Nanobody substitutions against an ABM domain-containing protein

A loop proline, the first of two in a row, marks one edge of this site on an ABM domain-containing protein from Actinomycetes. Helices and strands make up most of the rest. The binder is a 122-residue nanobody.

Target sequence: MLNVIATLTVKPECTDDFEAAVATARAAFLADEGCLRYDLQRVAKSEGDYVFIEAYDSKDALRRHGAMDEFAAMGQATKTFVTGPPVVTVMTPVGDQVDLAG

Starting nanobody: QVQLQESGGGLVQPGGSLTLSCAASGYSIWFMTFGWFRQAPGKENEGVAAIRARNGSTTYADSVKGRFTISRDNAKDTVYLRMNSLKPEDTAIYYCASTRYDIFDRDLFNYWGQGTQVTVSS

Here is the predicted structure of the unmutated complex.
């Protein structure tokens, strides 16, 4: 299992459009059974800071996600909404993890 | 739809220099980490250099540190590899590749160019 945190900042006037574009793409990402989680989070008490919380069952699933046309399309649709590139961290679990139904 | 095209390869004498270019098209590249990889005959594809989207930070294989420099020009959607002090062991097909992830792991690179031949002959 590989976990991913991606952080970025959205222009305050673009947050509704950004959230809509992510929601559209998320459905396509989750159609891949190896994409276990793809969830957009708004940072508490911020007006434009977001975190993606993602999980993949394998490195191959992570590679497939990055190659999807829908991921590229989301990038193009949100290009003018964001203030800069995301900071992306790929992580592996250490020790026991909570068993989440899903 | 997403295309990477390498250029700038060729024949050069030992000690010489070349600059490779990788032109990207088909989507915005400023979110992407780019890498150069190479494959010599009978050898595995190996990572040479990478440059990250966010701060332009770079990583180099030990075998090329101090001789090669990766850079990017986001306005031109182009990544470069300047190769100095070339040696015969640098002879290989050089590939440009890109990934949406901020790590230099060949298996996570999503898009690959077709390659450009670099030959360093004595």
């Amino acid at each position: 299992m590989l976990n991913v945190i991606a952080t970025l900042t959205v222009k305050p006037e673009c947050t509704d459009d950004f959230e809509a574009a992510v929601a559209t793409a998320r459905a396509a990402f989750l159609a891949d059974e190896g994409c276990l989680r793809y969830d957009l989070q708004r940072v508490a008490k911020s007006e434009g800071d977001y975190v993606f919380i993602e999980a993949y069952d394998s490195k191959d699933a992570l590679r497939r996600h990055g190659a999807m046309d829908e991921f590229a399309a989301m990038g193009q649709a949100t290009k003018t909404f964001v203030t800069g590139p995301p900071v992306v961290t790929v992580m592996t679990p250490v020790g026991d993890q909570v068993d989440l139904a899903g | 739809q997403v295309q990477l095209q390498e250029s700038g390869g060729g024949l050069v004498q030992p000690g010489g220099s070349l600059t490779l270019s990788c032109a990207a098209s088909g989507y915005s590249i400023w979110f992407m980490t780019f890498g150069w990889f190479r494959q010599a005959p009978g050898k595995e594809n190996e990572g040479v250099a990478a440059i990250r989207a966010r701060n332009g930070s770079t990583t180099y294989a030990d075998s090329v540190k101090g001789r090669f420099t990766i850079s990017r020009d986001n306005a031109k959607d182009t990544v470069y590899l300047r190769m100095n002090s070339l040696k015969p062991e640098d002879t290989a097909i050089y590939y440009c590749a890109s990934t949406r992830y901020d790590i230099f792991d060949r298996d996570l690179f999503n898009y690959w160019g077709q390659g450009t031949q670099v030959t360093v002959s004595s």

All structures here are models, and each statement about binding is a prediction drawn from a modeled interface, not a measurement. Residues are numbered sequentially along each chain, without an antibody numbering scheme. Every substitution is in the nanobody, and each variant is compared with the parent, the best design up to that point.

1. What does N110S do in CDR3? It brings a large predicted gain and becomes the parent. Like asparagine, serine hydrogen-bonds to the backbone of target R63 and lies against G66 and A67. The differences are elsewhere: binder R100 leaves target G66 and A72, forms a salt bridge with E54 and packs on H65, while binder Y27 reaches target A72. The shorter side chain may let the loop settle more favorably.

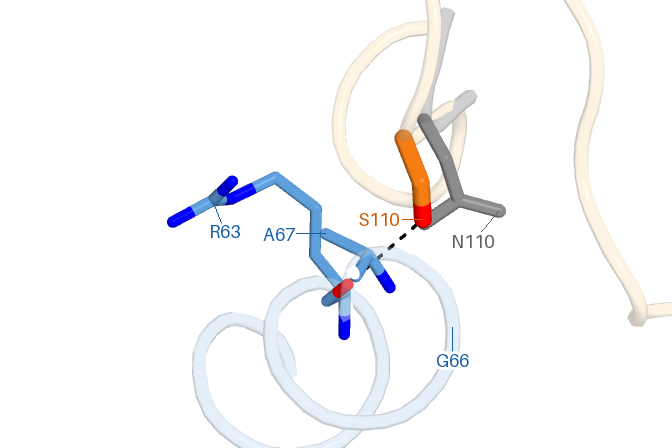
N110S beside target R63, G66 and A67, with the old side chain in gray, the new one in orange and target residues in blue. Each close-up shows one of several predicted models, with close polar atoms joined by dashes; only those that persist from model to model count as bonds in the text.

2. How does S110D fare at the same position? Predicted affinity falls sharply, and the parent stays. Serine sits close to the target helix at R63, G66 and A67, whereas the aspartate variant cannot be placed reliably. Since neutral asparagine and serine both fit, a negative charge near backbone carbonyls is a plausible cause.

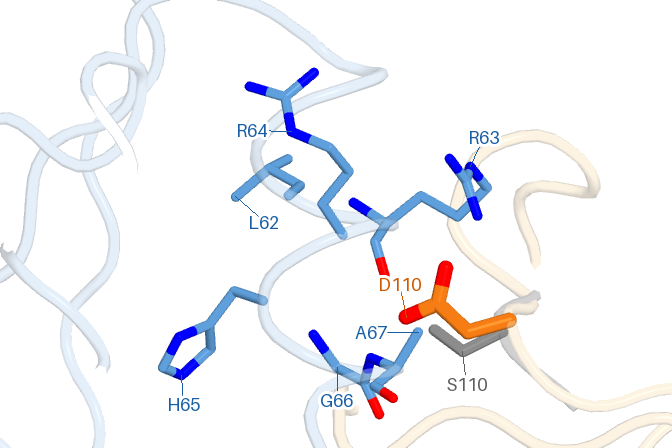
S110D laid onto the earlier design's pose, near target R63, G66 and A67.

3. What follows from F31K in CDR1? The result is a large predicted loss, so F31 is kept. Its ring rests on target F71 and G75, and with lysine the model finds no dependable binding arrangement. A flexible, charged side chain is probably a poor match for this nonpolar patch.

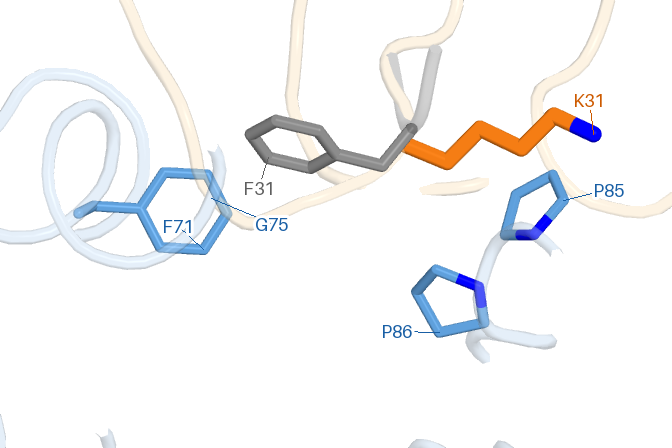
F31K laid onto the earlier design's pose, near target F71 and G75.

4. What is the effect of D105L in CDR3? Predicted affinity is essentially unchanged, and the substitution is not adopted. Aspartate forms a salt bridge with target K59, while leucine makes no consistent contact. In this parent the ion pair seems to add little, as can happen when water competes for both charges.

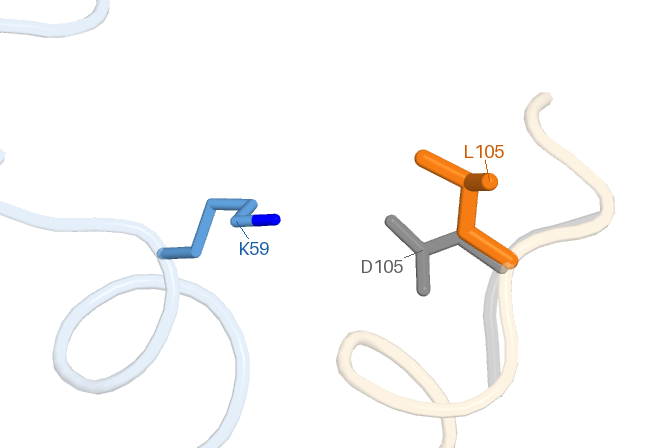
D105L with target K59.

5. How does the design respond to R100N in CDR3? Predicted affinity is much lower, and arginine stays. Asparagine still touches target F71 and hydrogen-bonds to the G66 backbone, but gives up the E54 salt bridge and the packing on H65. Binder W30, F31 and A53 each lose a contact too, although Y101 gains some with target G66. Arginine's reach and positive charge appear to matter here.

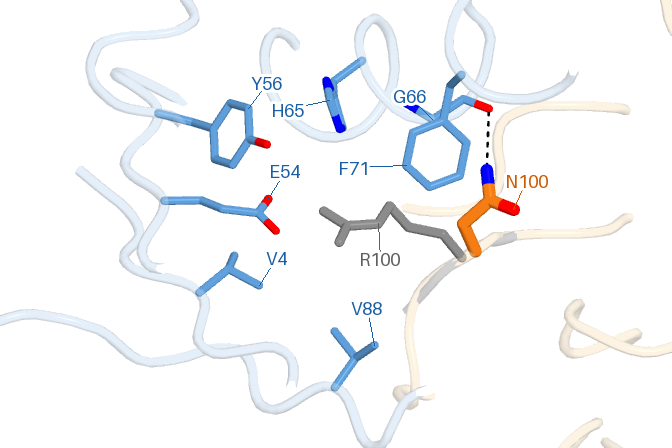
R100N among target E54, H65, G66 and F71.

6. What happens next door with Y101S? Predicted affinity rises, making this variant the parent. Tyrosine hydrogen-bonds to the backbone of target L62 and packs on L62, V88 and V90; serine only grazes the two valines. Meanwhile, binder R100 gains a hydrogen bond to target Y56. Removing the ring may give the arginine room to seat better, outweighing the contacts surrendered.

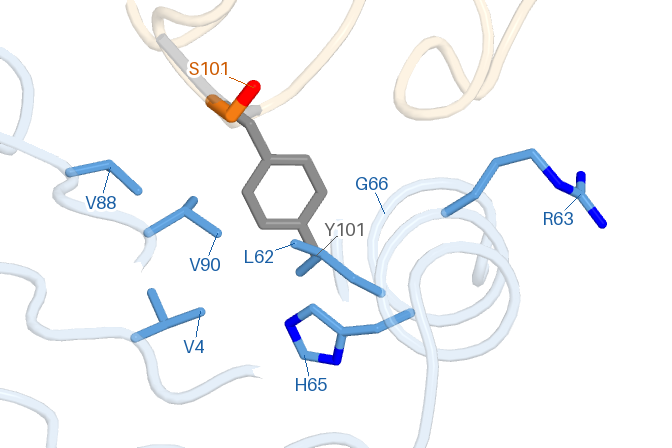
Y101S with target L62, V88 and V90.

7. What comes of I103M in CDR3? The prediction hardly moves, and I103 remains. Both side chains pack on target V90, which suggests that this strand valine accepts either a branched or an unbranched hydrophobic partner. Binder D107 loses its salt bridge with target K59 at no evident cost.

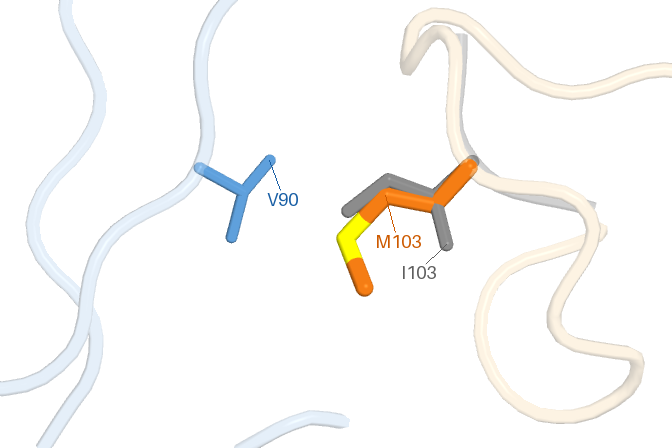
I103M with target V90.

8. What does S110D do now that the parent carries S101? It again causes a large predicted loss and is dropped. Serine's hydrogen bond to the target R63 backbone and its packing on G66 and A67 give way to a model with no trustworthy placement. The repeat supports the inference that this spot disfavors a carboxylate.

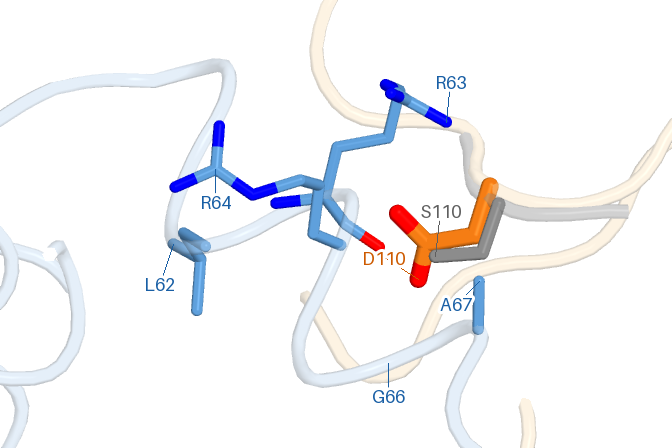
S110D laid onto the earlier design's pose, beside target R63, G66 and A67.

9. How does L108I compare in CDR3? Predicted affinity is lower, so leucine is retained. Both isomers pack on target K59 and L62, and the only contact lost is between binder W30 and target G75. The contacts do not readily explain the result, though branching closer to the backbone might alter the loop's fit.

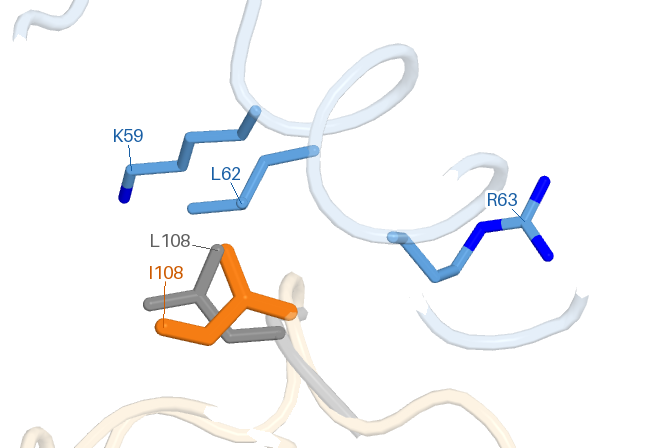
L108I with target K59, L62 and R63.

10. Where does W30N in CDR1 lead? It leads to a predicted loss, and the parent stands. Tryptophan hydrogen-bonds to the backbone of target G75 and spreads across G75, K79, V82, G84 and P85. Asparagine just brushes P85. Binder F31 leaves target F71 for V82, P85 and P86, but apparently cannot replace the broad indole ring.

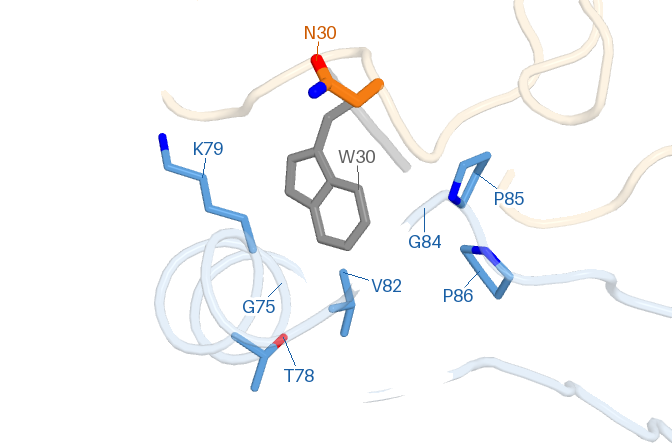
W30N with target G75, K79, V82, G84 and P85.

11. What about G26I, also in CDR1? Predicted affinity holds about level, and glycine stays. The position is peripheral: glycine skims target A72, and isoleucine skims Q76. Other contacts are traded, with binder Y27 gaining target A73 and binder S28 losing its hydrogen bond to target K79, among other shifts. The added bulk seems to find little to pack against.

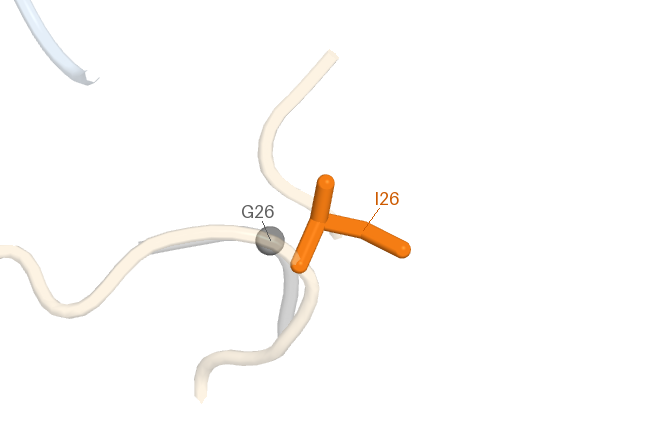
G26I, with no target residue close enough to be drawn.

12. How does D105L behave in the S101 parent? This time there is a predicted loss, and D105 is kept. The salt bridge to target K59 is replaced by a glancing leucine contact. Given the earlier neutral outcome, the ion pair's value may depend on the surrounding loop, although the contacts do not show why.

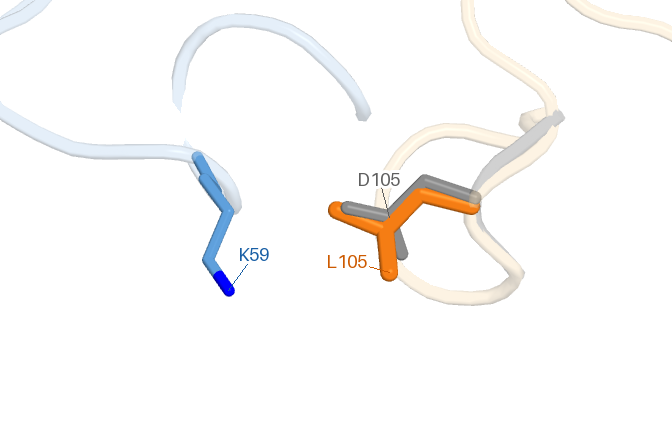
D105L beside target K59.

13. What does R54H do in CDR2? It yields a predicted gain and is carried forward as the parent. Arginine packs on target V87, whereas histidine packs on both V87 and P85. A compact ring plausibly suits this uncharged surface better than a long cation. Binder Y27 also gains target A73 and Q76, while the S28 hydrogen bond to target K79 and the D107 salt bridge to target K59 disappear.

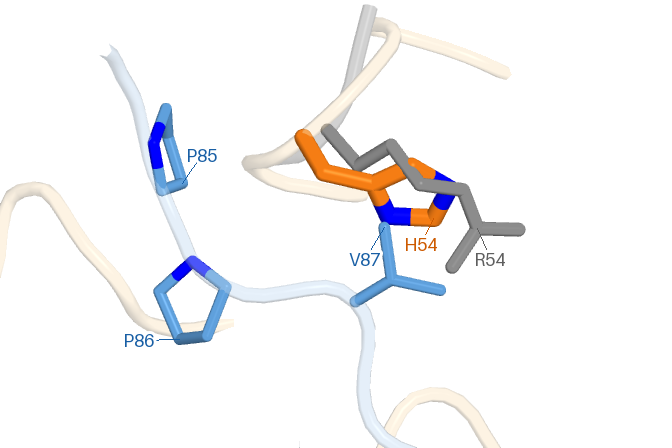
R54H with target P85, P86 and V87.

14. How does W30S fare in CDR1? Predicted affinity falls, and tryptophan remains. Serine retains only a faint contact with target P85, losing the G75 backbone hydrogen bond and the packing on K79, V82 and G84. Binder F31 again leaves target F71 for the vacated surface, and binder Y27 loses target A73 and Q76. Both small polar replacements seem unable to cover this patch.

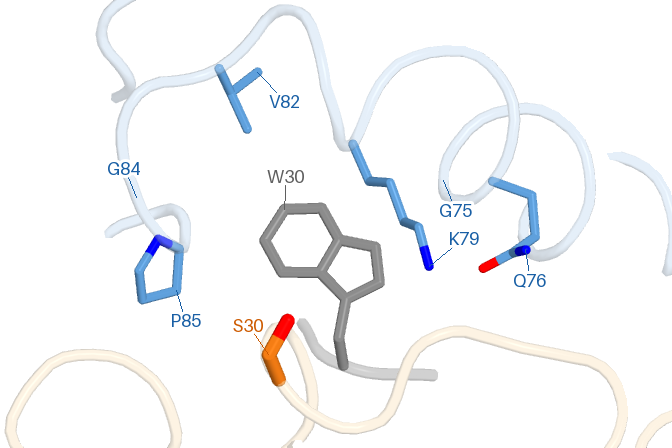
W30S with target G75, K79, V82, G84 and P85.

15. What is the outcome of F109L in CDR3? Predicted affinity is far lower, so the parent is unchanged. Either side chain makes only marginal contact with target R63, so direct contacts offer no explanation. Binder Y27 and S28 slip off target Q76, while S28 and F31 engage target K79. The phenylalanine may support the nanobody's own loop structure.

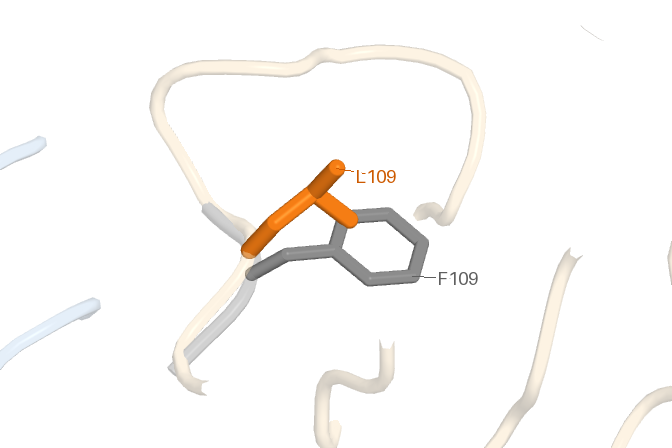
F109L, with no target residue near enough to be drawn.

16. What happens with D107Y in CDR3? A large predicted loss follows, and aspartate stays. In this parent D107 lies at the fringe of target K59 and R63, as does its replacement. Farther away, binder W30 loses its hydrogen bond to target G75, and binder Y27 loses target A73 and Q76. Removing a negative charge near two basic residues, or disturbing the loop with a ring, could be responsible.

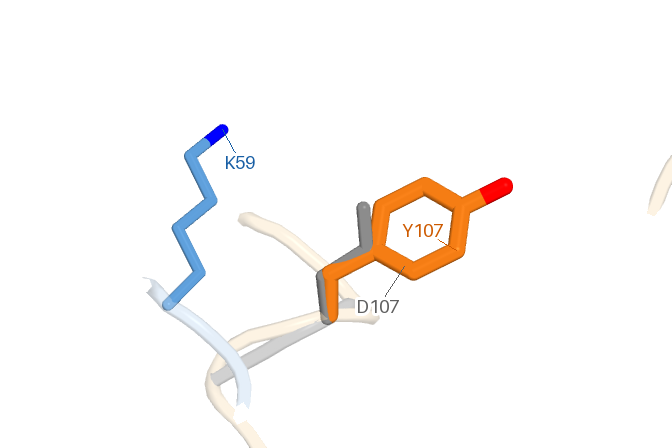
D107Y with target K59.

17. What does I29V change in CDR1? Predicted affinity is about the same, and I29 is retained. Neither residue has a stable contact with the target, although neighboring binder W30 loses its packing on target G84. Trimming one carbon appears to be tolerated here.

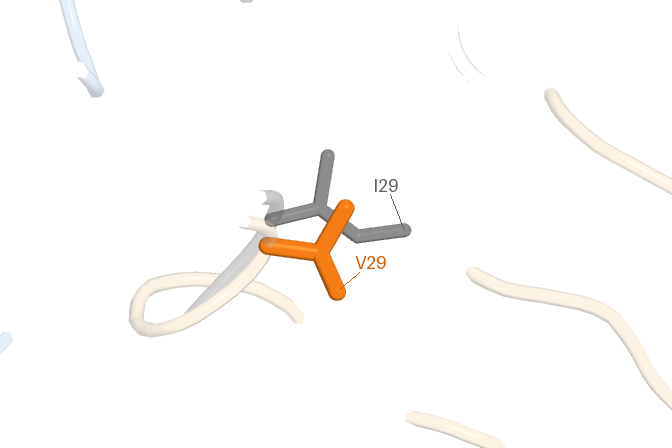
I29V, with no target residue within drawing range.

18. How does S101R fare in CDR3? Predicted affinity falls steeply, and serine is kept. Where serine lightly touches target V88 and V90, arginine packs on P85 and hydrogen-bonds to the P86 backbone. Binder D102 and F31 gain contacts too, but Y27 and S28 lose their hold on target Q76. With serine ahead of both tyrosine and arginine, this position seems to prefer a small side chain.

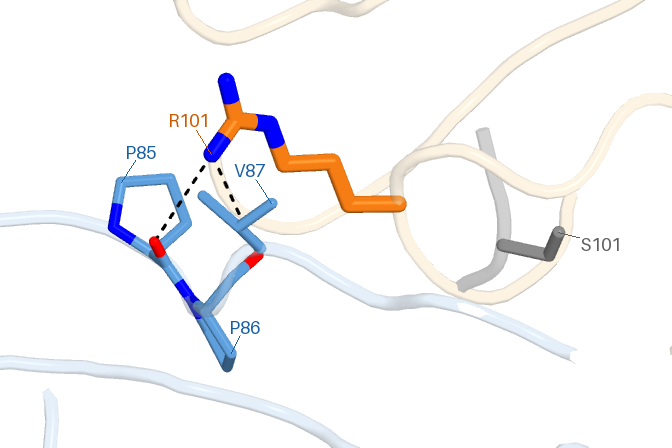
S101R near target P85, P86 and V87, with the old binder laid onto the new pose.

The best design overall combines N110S, Y101S and R54H. Its predicted affinity is much higher than that of the starting nanobody, and its interface is modeled with confidence.

Final nanobody: QVQLQESGGGLVQPGGSLTLSCAASGYSIWFMTFGWFRQAPGKENEGVAAIRAHNGSTTYADSVKGRFTISRDNAKDTVYLRMNSLKPEDTAIYYCASTRSDIFDRDLFSYWGQGTQVTVSS

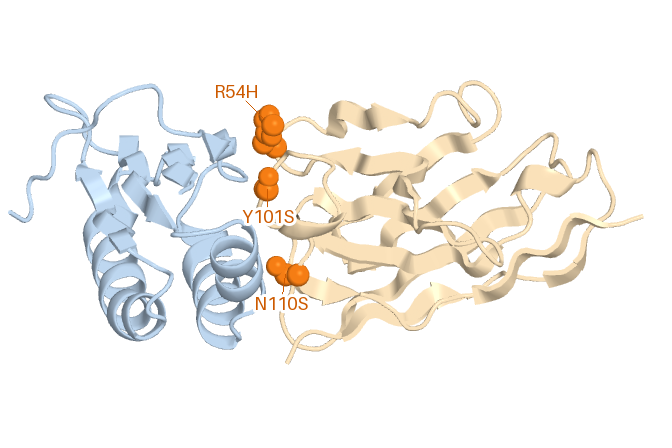
The whole final complex, with the target in pale blue, the binder in pale orange and side chains that differ from the start as orange spheres.

For this target, the predictions favor aromatic side chains in CDR1: binder W30 across the target surface from G75 to P85, and binder F31 on target F71 and G75. In CDR2, they prefer histidine to arginine at binder position 54, against target P85 and V87.

In CDR3, they favor a long cation at binder position 100, reaching target E54, Y56, H65 and F71, with a small residue at 101. Binder position 110 does best with a small, neutral hydrogen-bonding side chain against the target helix at R63, G66 and A67. Leucine at binder 108 suits target K59 and L62, while isoleucine or methionine at binder 103 suits target V90. Binder D105 is worth keeping opposite target K59, though its predicted benefit varies with the parent.

The predictions argue against small polar residues at binder position 30, lysine at 31, asparagine at 100, bulk at 101, isoleucine at 108 and aspartate at 110. They also favor preserving binder D107 and F109, whose replacements bring large predicted losses despite little direct contact with the target.